Interviewer: The target is ribosomal protein L17-like protein from Ostreococcus.

Target sequence: MRSSTLRILASQLVTKGKVTTTLAKAMEVRKLADRLISMSKQGSVDARRRIRAYLDTDEAHTKVSVELAGRYMDQQGGYTRVTRSKRRSGDGAQLAVVEFVPSERSKTF

Starting nanobody, numbered sequentially: QVQLQESGGGLVQAGGSLRLSCAVSGITISDYNMYWYRQAPGKQRELVAIIYAAGETAYADSAKGRFTISRDNTKNTVYLQMDNLKPEDTAVYYCNALRDSRRYWGQGTQVTVSS

Folding the sequences together gives this model.
């Protein structure tokens, strides 16, 4: 089940290129981001409707639909990574950074 | 057999305009998502414009307000109108068609924008 928190974090990841959150949320956001990119590469009516439903802003929607889809078109999966960072003060929660990995260089046509 | 043939590239001064064409045979373009990509030397290929089979369009931020993708289904041809060109737009431009898992690429046309 997707929540409004994950949707907001996914939008931030897409627009900013990285986001820091708890490790548990980072793992979920990574999965959602990978799914969004896979759907944008498909480009079907249903896939586009689902992407629009998740992303808060036109900026995020455009980055997924055009920039990220184009960047990763020759690659199947593995678009994001999660890297552990410091623990948060107070509750000691493990934080992590989710970010997009560099794509493989485009093949010559 | 499917063929995509780009044309309309060339040398233009900054601020100028070009219209690229992608003539398609072997498929009906209204059944496909149609794309314009570009690649500059030493850089990764980037997607700049989409016209989906249903007719909706989308643009990269670098192209919004300057580039317009369109199609003429009777000529089976996709276009990219490029206005207010910048030296950063210098690249080989490729058209591409996608339906389901089938993707076809053109050979590209060179666009060079001088300052």

All structures and outcomes here are computed predictions, not laboratory measurements.

How does A58M+Y59I, in the binder's CDR2, alter recognition of the target?

Designer: Predicted recognition improves. A58 only grazes target V66, whereas methionine lies against H61, T62, S65 and V66 on a target helix. Y59 brushes T62 and V66, and isoleucine keeps only the touch on T62. The added packing probably helps, though neither mutation is isolated. This design becomes the current lead.

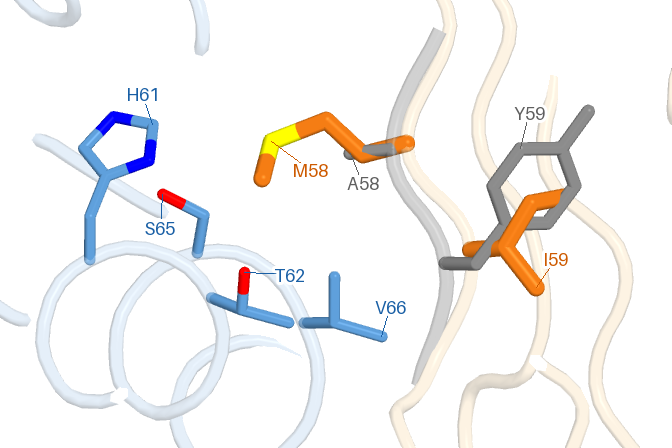
A58M+Y59I beside target H61, T62, S65 and V66, with old side chains gray, new ones orange and target residues blue. Each close-up shows one of several predicted models, with close polar atoms joined by dashes; the text follows the consensus of the predictions, so the two can differ.

Interviewer: Tell me if Y52N+L98M compromises binding.

Designer: Yes, predicted binding suffers badly. In the current lead, CDR2's Y52 rests on target G43 and R48, while CDR3's L98 skims K41. The variant cannot be placed reliably, perhaps because asparagine lacks the ring's broad surface.

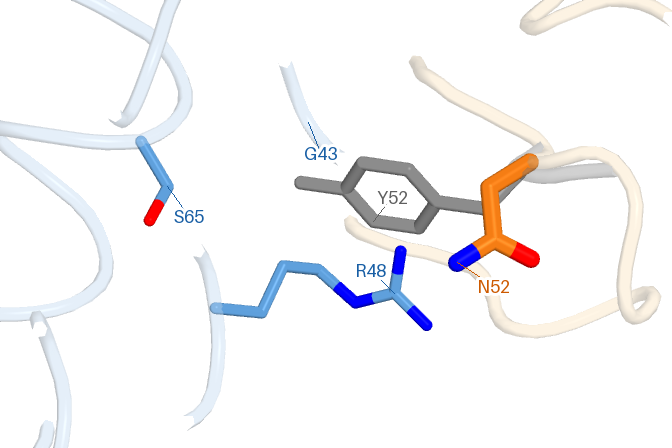
Y52N overlaid on the earlier pose, near target G43 and R48.

Interviewer: Estimate whether M58F improves, impairs or maintains binding.

Designer: It likely impairs it greatly. Methionine's packing along the target helix gives way to an uncertain pose. A rigid ring may fit poorly where a flexible chain can bend.

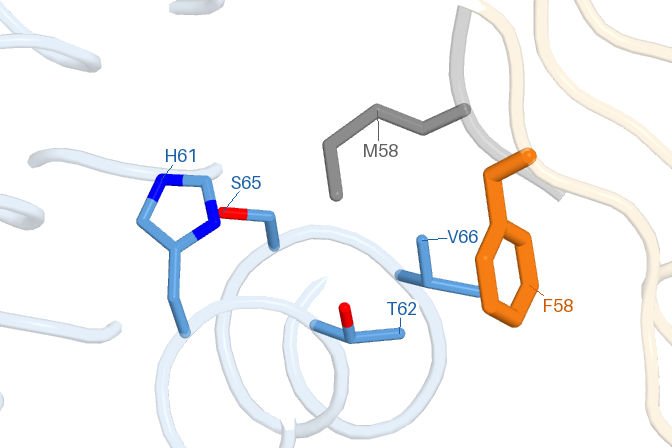
M58F beside target H61, T62, S65 and V66.

Interviewer: Would you tag N33G+Y52R as better, worse or a tie?

Designer: Far worse in the prediction. Glycine removes the CDR1 side chain that hydrogen-bonds to target Q42's backbone, and arginine brings positive charge near target R48. Either could explain why no convincing complex emerges.

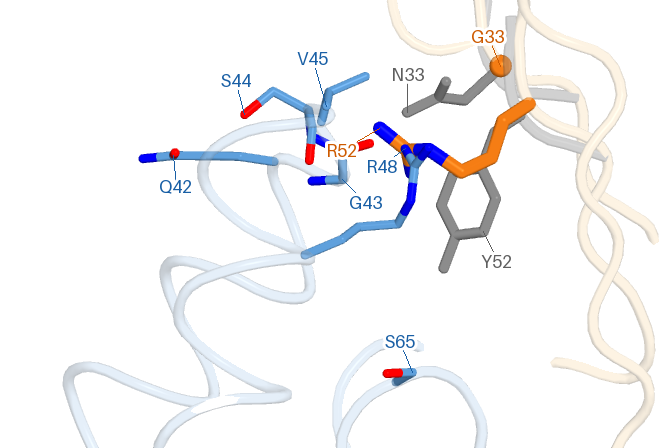
N33G+Y52R overlaid on the earlier pose, near target Q42, G43 and R48.

Interviewer: Should Y52F+E56Q bind worse than the current lead?

Designer: Yes, it should bind much worse, and its placement is unresolved. The binder loses both Y52's hydroxyl and the charge that lets E56, also in CDR2, form a salt bridge with target R48.

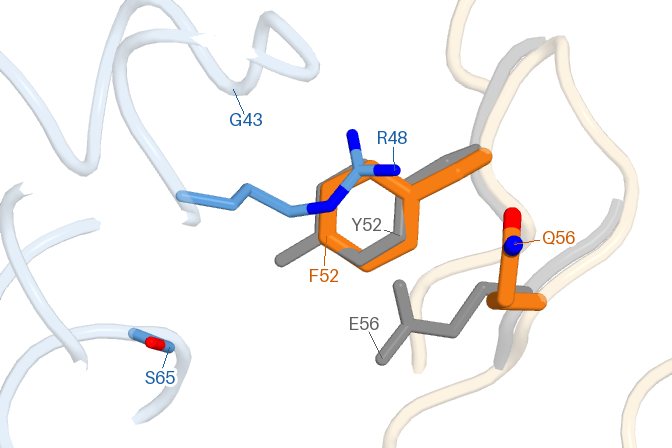
Y52F+E56Q overlaid on the earlier pose, near target G43 and R48.

Interviewer: Is Y52S a stronger or weaker binder than the current lead?

Designer: It is predicted to be much weaker, with no dependable pose. Serine offers a hydroxyl but probably cannot reach across target G43 and R48 as tyrosine does.

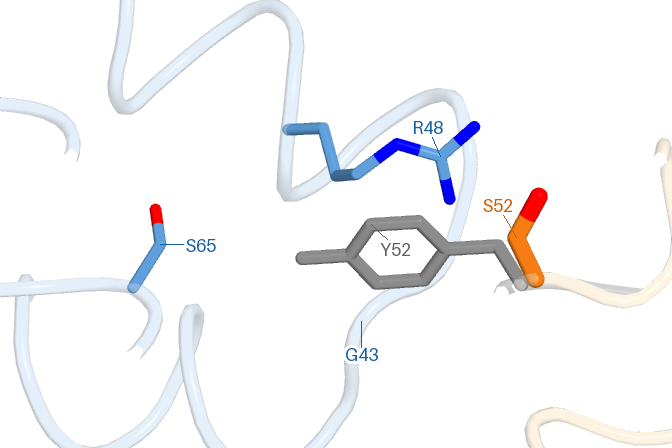
Y52S overlaid on the earlier pose, near target G43 and R48.

Interviewer: How does Y52V+R103I change recognition?

Designer: Modelled recognition worsens sharply, and the binder sits differently. Position 52 leaves target G43 and R48 for a glancing contact with V66. Position 103, in CDR3, goes from brushing M73 to packing against R48. These new contacts apparently cannot replace the old arrangement.

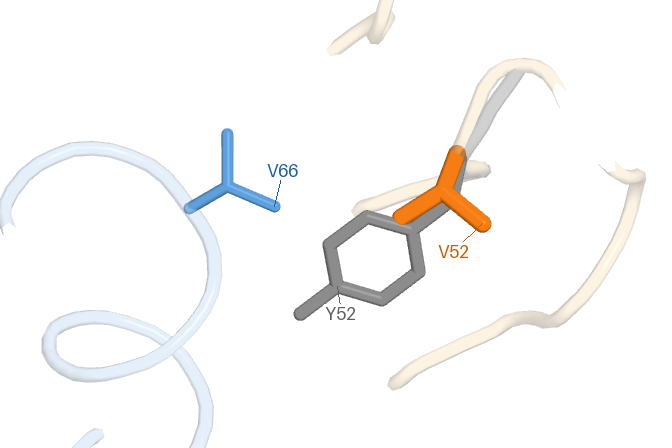
Y52V near target V66, with the old binder overlaid on the new pose.

Interviewer: Does Y52F alone compromise binding?

Designer: Yes, severely, according to the prediction. The ring that covers target G43 and R48 remains, yet the pose becomes uncertain. This suggests the hydroxyl matters too, although the contacts do not show why.

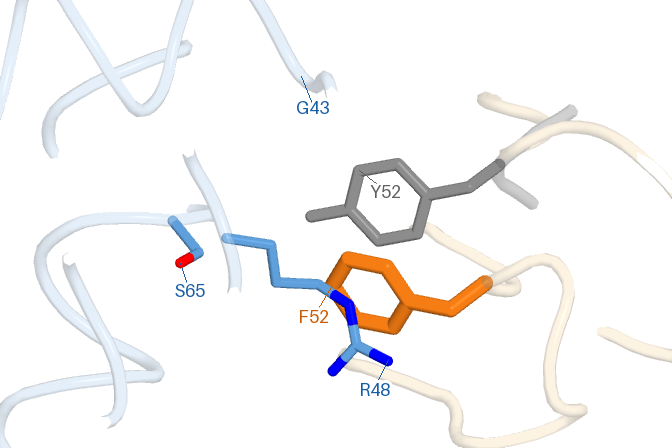
Y52F beside target G43, R48 and S65.

Interviewer: What is your estimate for Y35I+Y52E?

Designer: It likely impairs binding heavily, leaving no credible pose. CDR1's Y35 only grazes target K41, while Y52 supplies real packing. Glutamate might seem a partner for target R48, but any attraction evidently fails to rescue this pair.

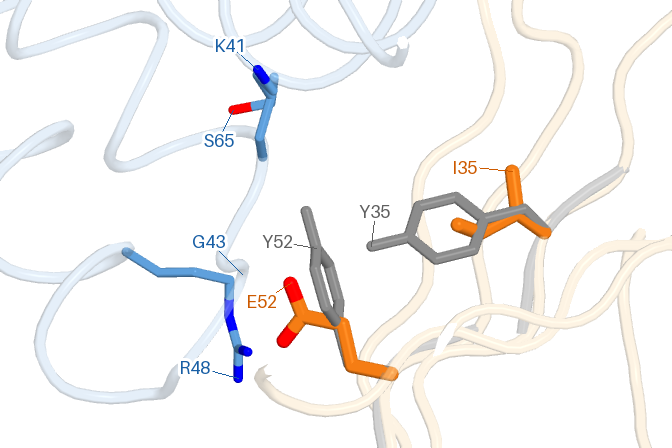
Y35I+Y52E overlaid on the earlier pose, near target K41, G43 and R48.

Interviewer: Better, worse or tie for N33S?

Designer: Much worse, as computed, with the binder's position in doubt. Asparagine hydrogen-bonds to the backbone of target Q42, and serine, though polar, may be too short to do so.

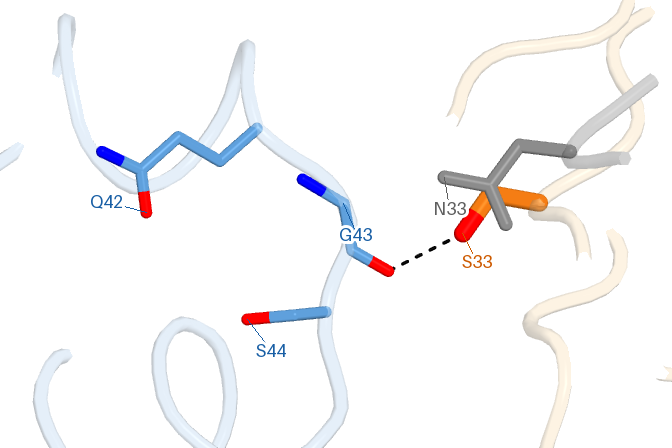
N33S beside target Q42, G43 and S44.

Interviewer: In deciding what to keep, should we expect Y52Q+M58L to bind worse than the current lead?

Designer: Yes, expect far worse binding, without a settled pose. Glutamine removes the ring against target G43 and R48, and branched leucine may follow the helix around V66 less well than methionine. Their effects cannot be separated here.

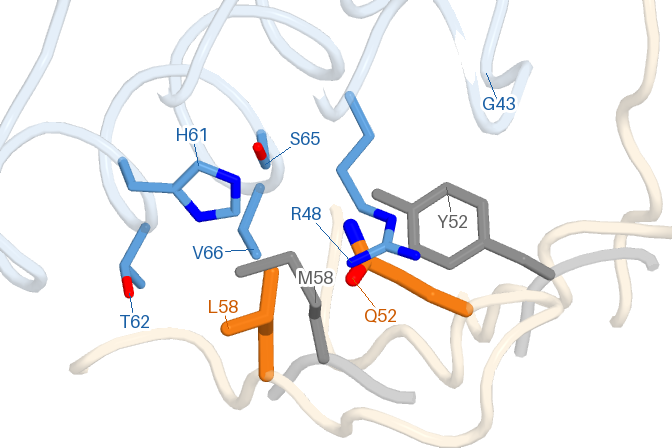
Y52Q+M58L beside target G43, R48, H61, T62, S65 and V66.

Interviewer: Does Y52K make a stronger or weaker binder?

Designer: A far weaker one in the model, which finds no reliable placement. Lysine replaces the flat ring on target G43 and R48 with a flexible chain whose charge may also repel R48.

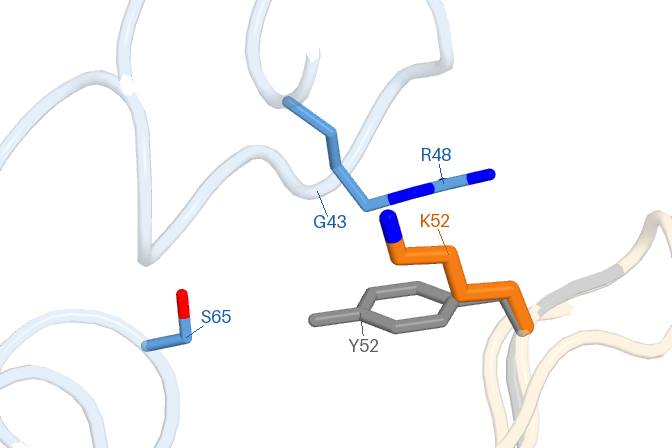
Y52K overlaid on the earlier pose, near target G43 and R48.

Interviewer: What does M58Y do to recognition?

Designer: Predicted recognition deteriorates greatly, with no clear pose. As with phenylalanine, the target surface from H61 to V66 seems to suit slender methionine better than a bulky ring.

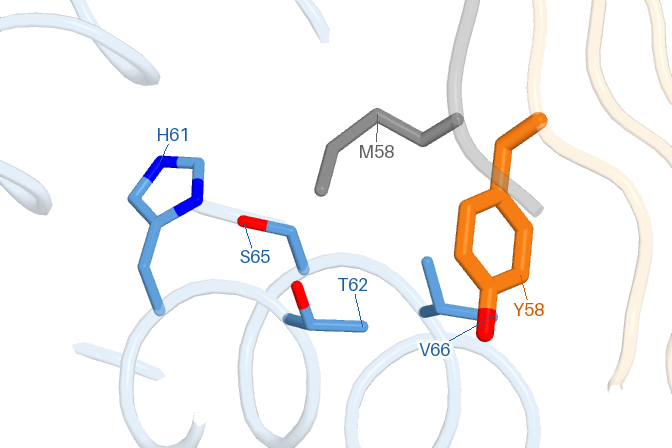
M58Y beside target H61, T62, S65 and V66.

Interviewer: Tell me whether Y52I compromises binding.

Designer: Yes, computed binding drops steeply, and the complex is poorly defined. Hydrophobicity alone seems insufficient to replace tyrosine against target G43 and R48.

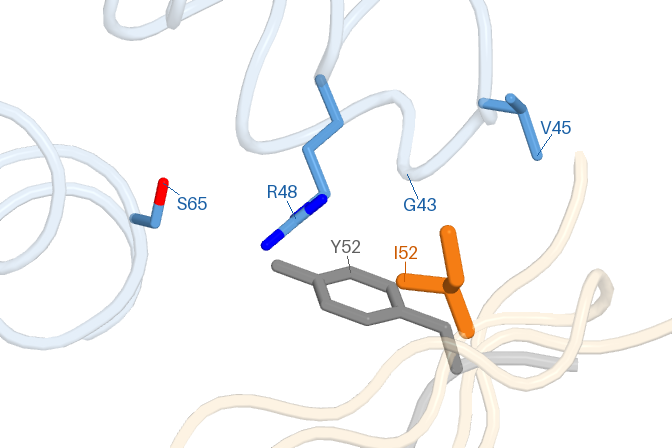
Y52I beside target G43, V45 and R48.

Interviewer: Would Y52W+A54Q improve, impair or maintain binding?

Designer: It likely impairs it substantially. Tryptophan still covers target G43 and R48. In CDR2, A54's faint touch on R48 becomes a hydrogen bond from glutamine, which also packs against V45. However, binder N33 loses its bond to target Q42's backbone, a loss that may outweigh the local gains.

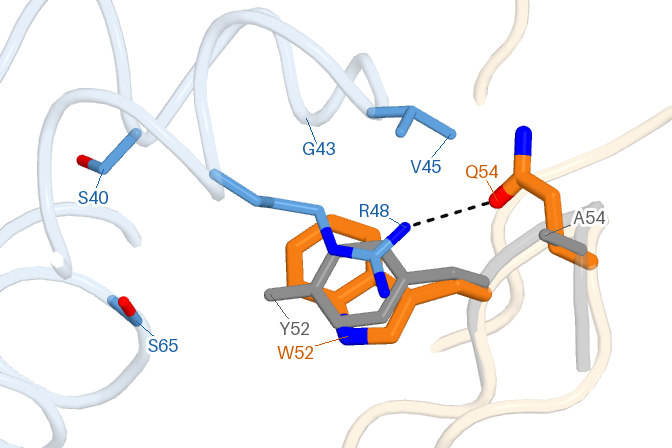
Y52W+A54Q beside target G43, V45 and R48.

Interviewer: How would you tag R103Q: better, worse or tie?

Designer: Better, by prediction. Arginine only skims target M73, whereas glutamine hydrogen-bonds to D74 in the same loop. Binder E56 also gains packing against R48, and binder L98 against M73. The shorter, neutral side chain may let the surfaces settle closer. This is now the current lead.

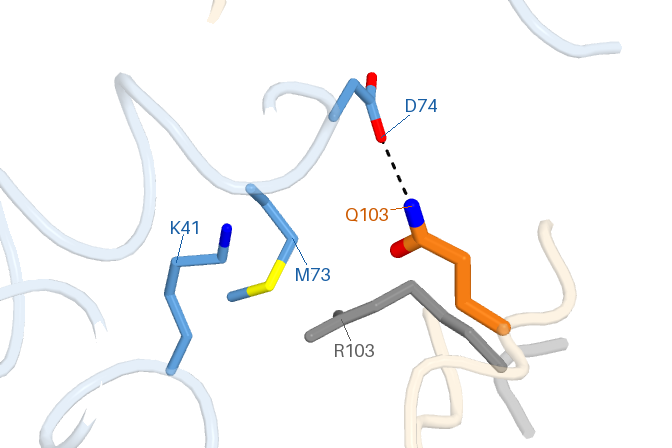
R103Q beside target K41, M73 and D74.

Interviewer: Should E56D+L98R bind worse than that lead?

Designer: No, it is expected to bind better, and becomes the current lead. Aspartate keeps the salt bridge to target R48 while giving up glutamate's packing. Arginine lies against target M73 as leucine does, plausibly through its hydrocarbon stem. The contacts do not explain the gain, and neither mutation can be credited alone.

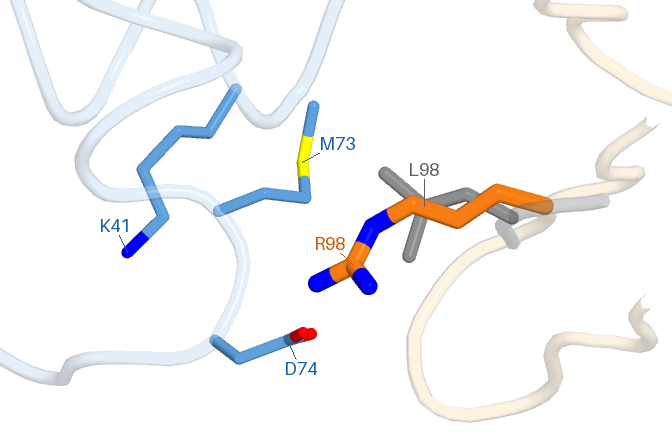
L98R beside target K41, M73 and D74.

Interviewer: Is Y35R+D56S stronger or weaker than the current lead?

Designer: Much weaker, the prediction says, with no trustworthy pose. In the current lead, binder Y35 leans on target M73 and binder D56 pairs with R48. Losing the ring, the negative charge or both could be responsible.

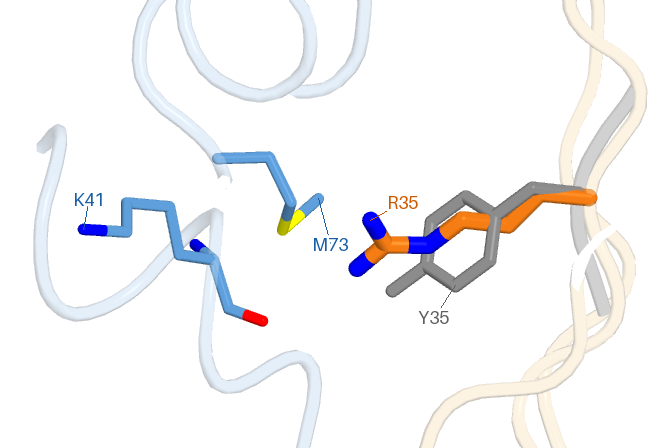
Y35R overlaid on the earlier pose, near target K41 and M73.

Interviewer: Which design comes out best overall?

Designer: The one carrying E56D+A58M+Y59I+L98R+R103Q. It is predicted to bind far better than the starting nanobody, with a confidently modelled interface.

Its sequence: QVQLQESGGGLVQAGGSLRLSCAVSGITISDYNMYWYRQAPGKQRELVAIIYAAGDTMIADSAKGRFTISRDNTKNTVYLQMDNLKPEDTAVYYCNARRDSRQYWGQGTQVTVSS

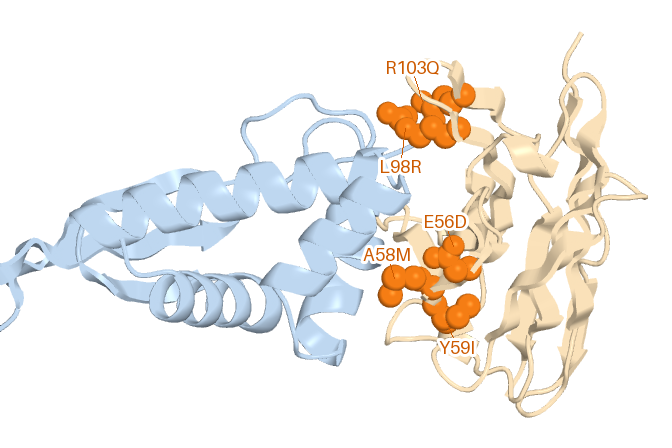
The final complex, with the target pale blue, the binder pale orange and side chains that differ from the start as orange spheres.

Interviewer: What does this target want from a binder?

Designer: In CDR2, the predictions favor tyrosine at 52 against target G43 and R48, an acidic residue at 56 paired with R48, and flexible methionine at 58 along the helix from H61 to V66. In CDR1, they favor asparagine at 33, reaching Q42's backbone. At the target's loop, binder Y35 and R98 rest on M73, while a neutral amide at 103 bonds to D74.

The framework also contributes, though no mutation probes these contacts. Binder Y37, Q39, R45, Y94 and W105 surround target F109, with R45 also contacting S106 and forming a salt bridge to D74. Binder L47 covers target V66 and G70, and binder K64 hydrogen-bonds to T62.

The predictions argue against aromatic rings at 58, shortening N33 to serine, and replacing Y52: every design that changes this tyrosine fares far worse, even when only its hydroxyl is removed.